# Shaping a nanobody against 6-carboxy-5,6,7,8-tetrahydropterin synthase

The target is 6-carboxy-5,6,7,8-tetrahydropterin synthase from Spirochaetota, and the binder is a 119-residue nanobody.

Target sequence: MHSLMVKKDFIASHYLIGGDWGNESRPHAHRYVLELVLGGRTLNRHNYLVDIVEVEEVLTSLALRFKDKLLNELPEFEGQNPSIELFSRILCSAISERIAEVRISSLSVTLWENDSAWARYDISRE

Starting nanobody: QVQLVESGGGLVQPGGSLRLSCAASGSIANARLTGWYRQAPGEQRESVASMTSRGNTGYADSVKGRFTISRDNAKNTVALQMNSLKPEDTAVYYCHAQYERRGRTVSYWGQGTQVTVSS

Predicted structure:
């Protein structure tokens, strides 16, 4: 099993709904770090799992989508708390829709909201 | 529950063509990923061709330029056009569809159809 990790960071804001969260009920920013791990069993003729430039372009496009936004206002979150659990799923699903390489048998997105807290969502293509 | 039924397999001479079809009982348009896998005796199942919900396609290196995946959402079918067939393409071919349901991945597999390319 081969793995390739590519990461991208961006800043975005959110607030919590549906409870008494004090200051967390007001917009506040996080520096999110997105770590994408792509897995596969074989390499191509040139010993690559995937075209890393293509992967980096996908991550850049997604980072630009969310950068400097209030996540609560984006349709992806529609009325839901933009938790890193939900956000990691949204990101992993969006990446899976853009990468069709058959050598990729798994995708994993780990999303950090600070130095100590992350959530992960996994998609198996098998 | 989605049921997948493959058809179009058979015996063909090297250099020939076959078209596999996969009929689904549920909506193919709602699938996150659809595709074809194959398994030869004594080998691991391998992904041959895939199509994402956005229509992006991917192919195994061994079949690029010879195989084409397509999807007909109105007929709820996924097809694999296989041209310039070689003996090494001999395998059982499986249709696969993957959905996201309530935040979980759910996969469905067909029963498989035999493709034999005689040398």

The site spans a helical stretch of the target from Arg89 to Arg98, the following loop with Ala100, Val102 and Arg103, and a strand leading from Tyr121 toward Arg125. Residues are numbered sequentially along each chain, without an antibody numbering scheme.

Every structure here is predicted, and every effect is computed from the modelled interface rather than measured. Each trial makes one mutation in the baseline, the best design so far.

## 1. S53D

What does an acid do at position 53 of the binder's CDR2? S53D is predicted to be deleterious. Ser53 only grazes the target's Glu97, and with aspartate the model finds no reliable binding arrangement. Repulsion between the two carboxylates is a plausible cause.

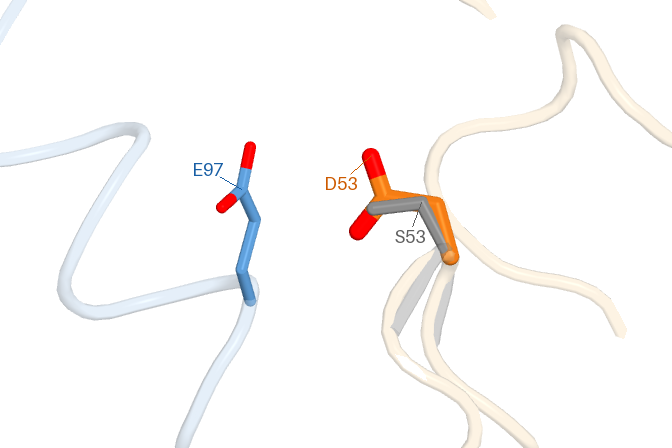
S53D beside the target's Glu97, with the old side chain gray, the new one orange and target residues blue. Only one of the repeated predictions is pictured each time, with dashes for its possible hydrogen bonds; only those that persist from model to model count as bonds in the text.

## 2. T52D

How does aspartate fare one position earlier? The prediction for T52D is strongly deleterious. The binder's Thr52 hydrogen-bonds to the backbone of the target's Glu97 and rests against Glu97 and Ala100. The variant cannot be placed with confidence, perhaps because this snug spot suits a small, uncharged side chain.

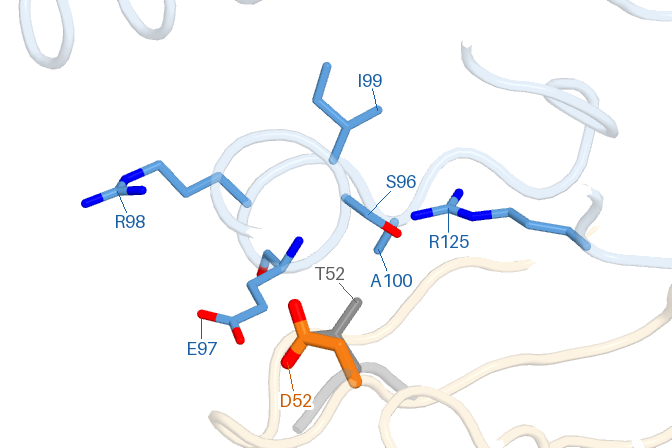
T52D overlaid on the baseline's pose, near target residues Ser96 to Ala100 and Arg125.

## 3. T105H

What happens when histidine replaces Thr105 in CDR3? T105H is predicted to be beneficial and enters the baseline. Threonine only skims the target's strand, whereas histidine lies against Tyr121 and Ile123 and hydrogen-bonds to Tyr121. A flat, polar ring seems well matched to this patch.

Elsewhere, the binder's Arg32 trades contact with Ile123 for a salt bridge to the target's Glu97, and its His96 gains a hydrogen bond to the Arg125 backbone.

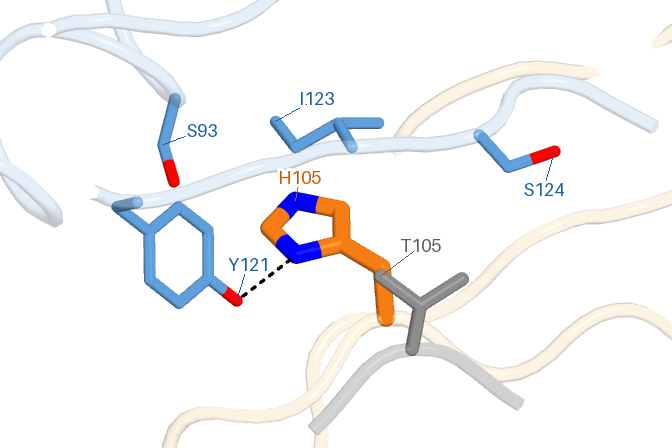
T105H with the target's Ser93, Tyr121, Ile123 and Ser124.

## 4. H105K

How does lysine compare there? H105K is predicted to be strongly deleterious. Histidine's contacts with the target's Tyr121 and Ile123 give way to an uncertain pose. A flexible, charged chain is probably a poor substitute for the ring.

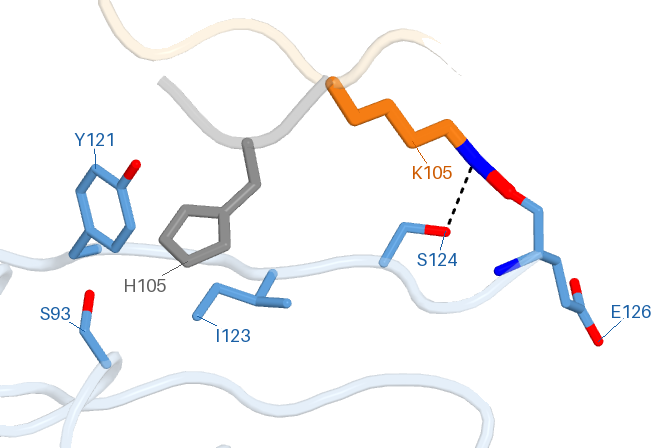
H105K with the target's Ser93, Tyr121, Ile123, Ser124 and Glu126.

## 5. H105I

And a purely hydrophobic side chain? H105I comes out as deleterious in the prediction. Isoleucine cannot hydrogen-bond to the target's Tyr121 and, like threonine, only brushes the strand. The binder's Ser53 gains a bond to Glu97, but its His96 loses the one to Arg125. Hydrophobicity alone appears insufficient.

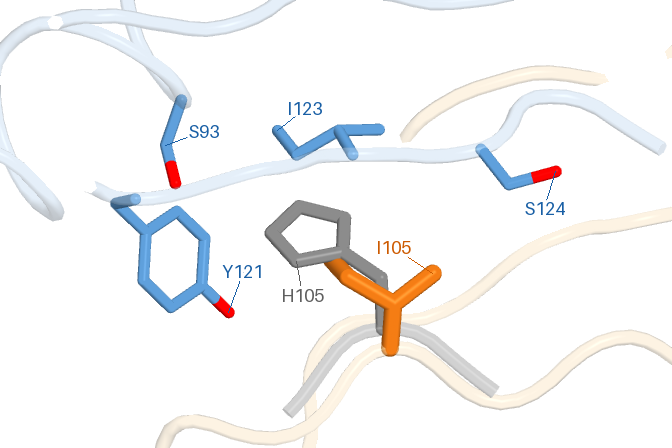
H105I with the target's Ser93, Tyr121, Ile123 and Ser124.

## 6. Y59W

What does a larger aromatic do at the binder's position 59? Y59W is predicted to be neutral, so tyrosine stays. Both rings make only glancing contact with the target's Val102, and the extra surface apparently goes unused.

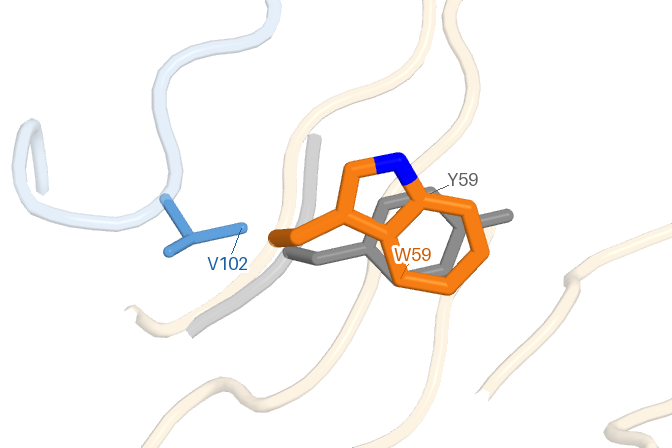
Y59W beside the target's Val102.

## 7. G58D

What follows from giving the binder's Gly58 a side chain? A strongly deleterious effect is predicted for G58D. Glycine sits just within reach of the target's Ala100 and Val102, and the aspartate variant has no dependable pose. A charge may be unwelcome beside these nonpolar residues, or CDR2 may need glycine's backbone freedom.

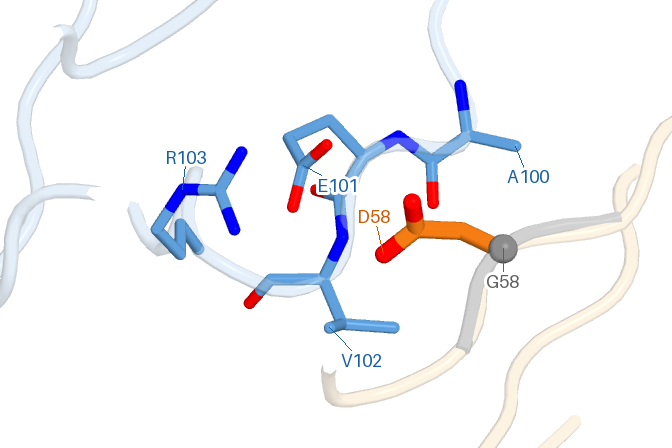
G58D overlaid on the baseline's pose, near target residues Ala100 to Arg103.

## 8. R54K

How do two positive residues compare at the binder's position 54? R54K is predicted to be deleterious. Arg54 lies against the target's Glu97 and Arg98, despite sharing the latter's charge. Lys54 loses that packing and bonds to Glu97 through its own backbone, while neighbouring Ser53 also gains bonds to Glu97. Arginine's broad, flat end may be worth more than these additions.

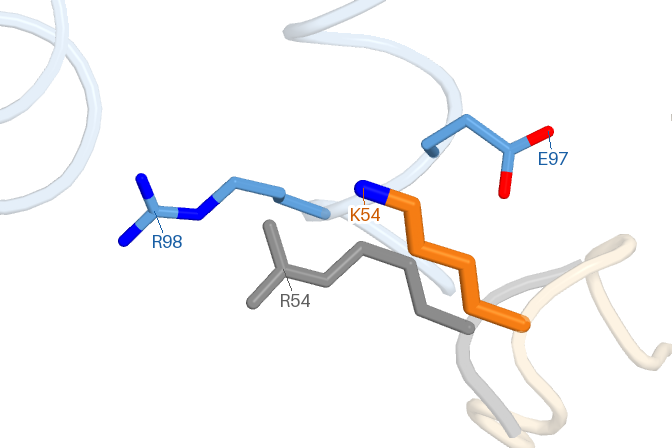
R54K with the target's Glu97 and Arg98.

## 9. Q98L

What if leucine replaces Gln98 in the binder's CDR3? Q98L is predicted to be strongly beneficial and is carried forward. Glutamine hydrogen-bonds to the backbone of the target's Ser124, while leucine makes only light contact with Ile123, Ser124 and Arg125. The binder's Ser53 gains a bond to Glu97.

These contacts do not explain so large a gain. Possibly leucine is cheaper to shield from water, or supports the loop better.

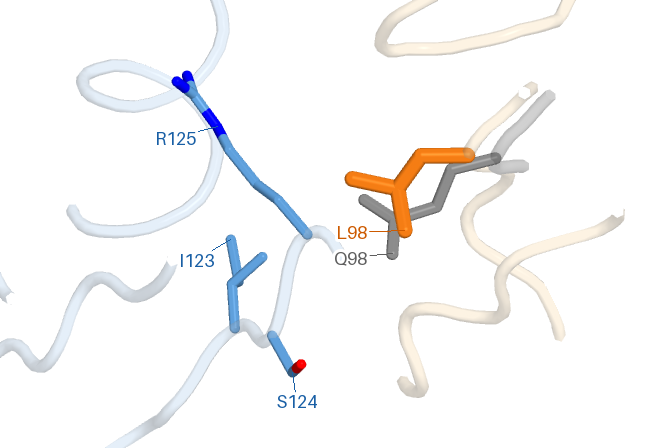
Q98L with the target's Ile123, Ser124 and Arg125.

## 10. S53R

What does a positive charge do at the binder's position 53? The predicted effect of S53R is deleterious. Serine's hydrogen bond to the target's Glu97 is replaced by packing and a salt bridge, yet the design falls behind. Since aspartate also lost ground, the position may prefer a small, neutral residue to either charge.

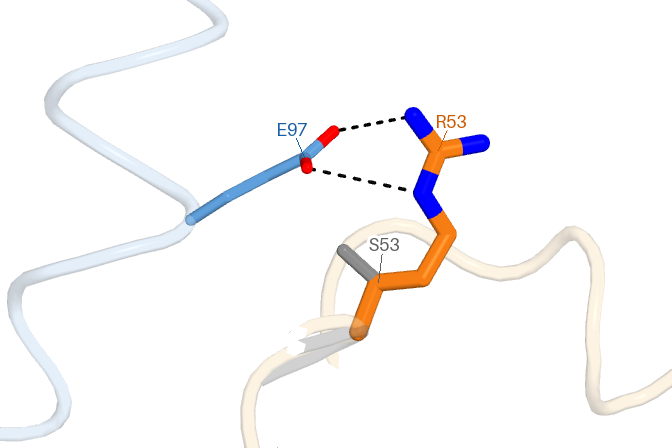
S53R beside the target's Glu97.

## 11. Y59E

How does an acid fare at the binder's position 59? Y59E is predicted to be neutral, leaving the baseline unchanged. Glutamate, like tyrosine and tryptophan, only grazes the target's Val102. Such indifference to chemistry suggests a position at the rim of the interface.

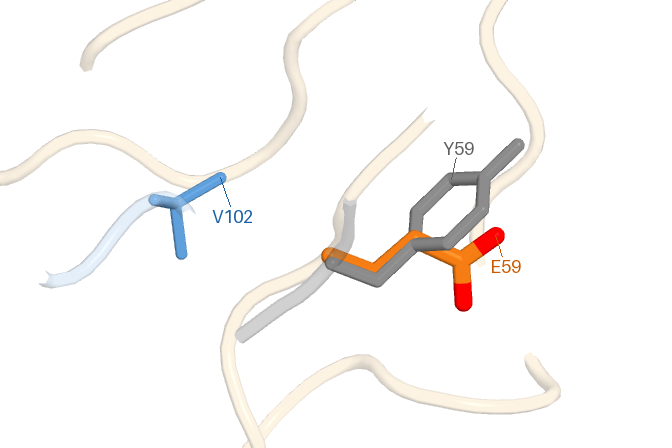
Y59E beside the target's Val102.

## 12. S50K

What happens when the binder's Ser50 becomes long and charged? S50K is neutral in the prediction and is not kept. Serine hydrogen-bonds to the backbone of the target's Ala100. Lysine instead meets Val102 and bonds to the Ile104 backbone, but brings its charge close to Arg125. The binder's Glu100 and His105 also pick up contacts with the target's Ser93. Gains and costs may cancel.

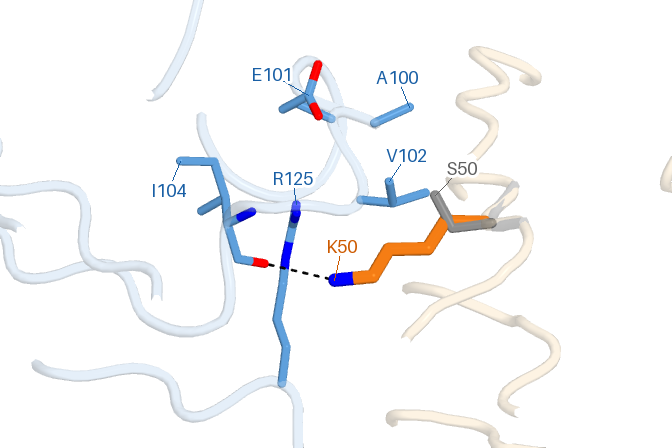
S50K with the target's Ala100, Glu101, Val102, Ile104 and Arg125.

## 13. E100T

What does threonine do in place of the binder's Glu100? E100T is predicted to be strongly deleterious. Glutamate forms a salt bridge with the target's Arg89, while the shorter, uncharged threonine keeps no consistent contact with the target. That pairing probably helps hold CDR3 against the helix.

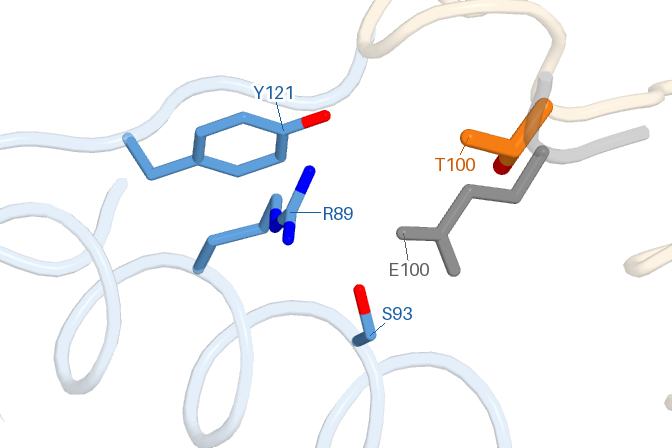
E100T with the target's Arg89, Ser93 and Tyr121.

## 14. H105P

How does proline behave at the binder's position 105? For H105P, the prediction is strongly deleterious. Proline still touches the target's Ile123 but loses the packing and hydrogen bond with Tyr121, and the binder's Ser53 lets go of Glu97. Proline's rigid backbone, which lacks an amide hydrogen, may also strain CDR3.

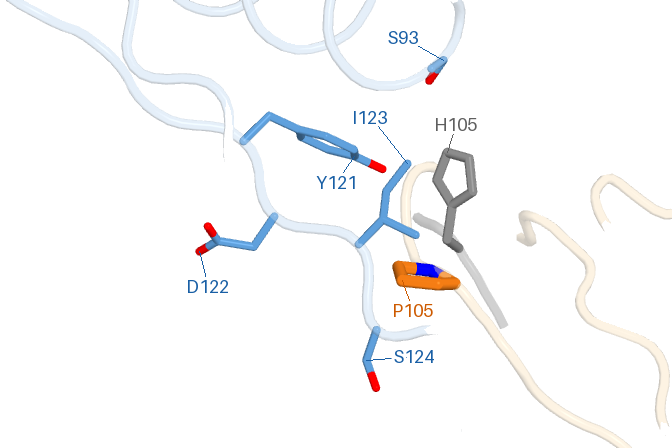
H105P with the target's Ser93 and Tyr121 to Ser124.

## 15. H105F

And phenylalanine, another flat ring? H105F is predicted to be deleterious. It rests against the target's Ser93, Tyr121 and Ile123, but its ring cannot form histidine's hydrogen bond.

The binder's Asn56 and Leu98 gain contacts, while its Tyr37, Ser53 and Glu100 lose their polar links to Arg125, Glu97 and Arg89, respectively. Taken together, the variants at 105 suggest that both ring shape and hydrogen bonding matter.

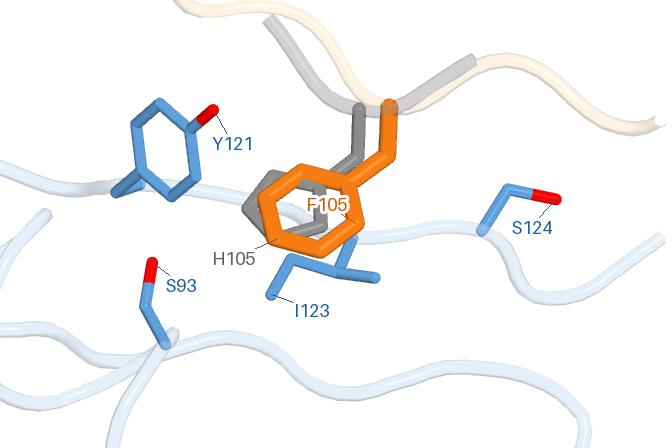
H105F with the target's Ser93, Tyr121, Ile123 and Ser124.

## 16. T52R

What does arginine do at the binder's position 52, next to the target's Glu97? T52R is predicted to be strongly deleterious. Threonine's close fit with Glu97 and Ala100 gives way to an unreliable pose. Both charges fare badly here, which points to a need for a compact, neutral side chain.

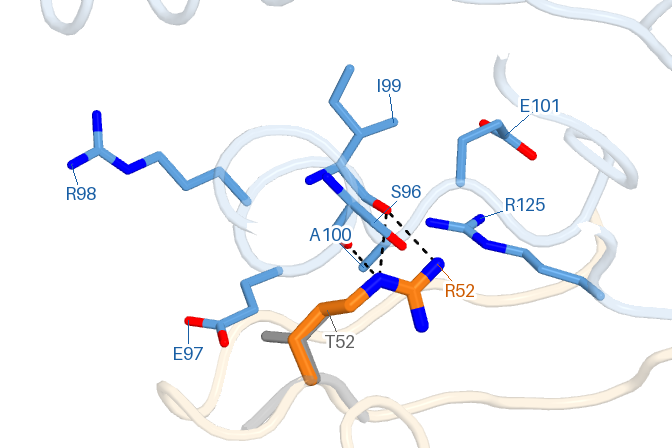
T52R with target residues Ser96 to Glu101 and Arg125.

## 17. R32G

What if Arg32 in the binder's CDR1 loses its side chain? R32G is predicted to be beneficial and joins the baseline. The salt bridge to the target's Glu97 disappears, leaving only faint contact. Meanwhile, the binder's Glu100 and His105 both hydrogen-bond to the target's Ser93, and His105 also nestles against it.

Removing bulk may let CDR3 settle closer to the helix. However, the same contacts appeared with the neutral S50K, so they cannot be the whole explanation.

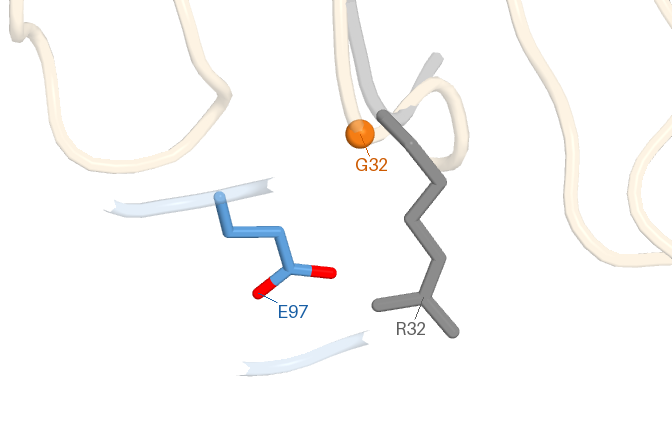
R32G beside the target's Glu97.

## What this target wants

The best design combines T105H, Q98L and R32G. Its modelled interface is confident, and it is predicted to be far better than the start.

Final nanobody: QVQLVESGGGLVQPGGSLRLSCAASGSIANAGLTGWYRQAPGEQRESVASMTSRGNTGYADSVKGRFTISRDNAKNTVALQMNSLKPEDTAVYYCHALYERRGRHVSYWGQGTQVTVSS

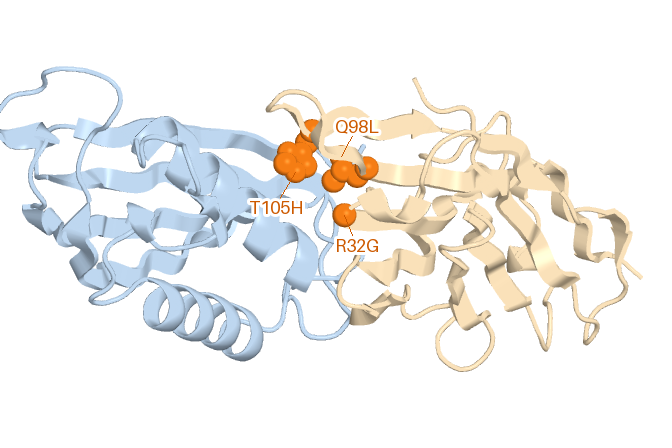
The final complex, with the target pale blue, the binder pale orange and side chains that differ from the start as orange spheres.

In CDR3, the predictions favor an acidic Glu100 facing the target's Arg89, and the polar ring of His105 against Ser93, Tyr121 and Ile123. They also prefer nonpolar leucine to glutamine at the binder's position 98.

In CDR2, they favor small hydroxyl side chains, Thr52 and Ser53, beside the target's Glu97, with Arg54 lying across Glu97 and Arg98. Position 59 is tolerant, and position 50 accepts serine or lysine. Modelled contacts from the binder's Leu33, Tyr37 and His96 to Arg125, and from its Asp61 to Arg103, add support but go untested by mutation.

The predictions argue against charges at binder positions 52 and 53, aspartate at 58, and every tested alternative to His105. They also caution against chasing salt bridges to the target's Glu97: adding one from position 53 costs ground, while the design improves when glycine removes the one from position 32.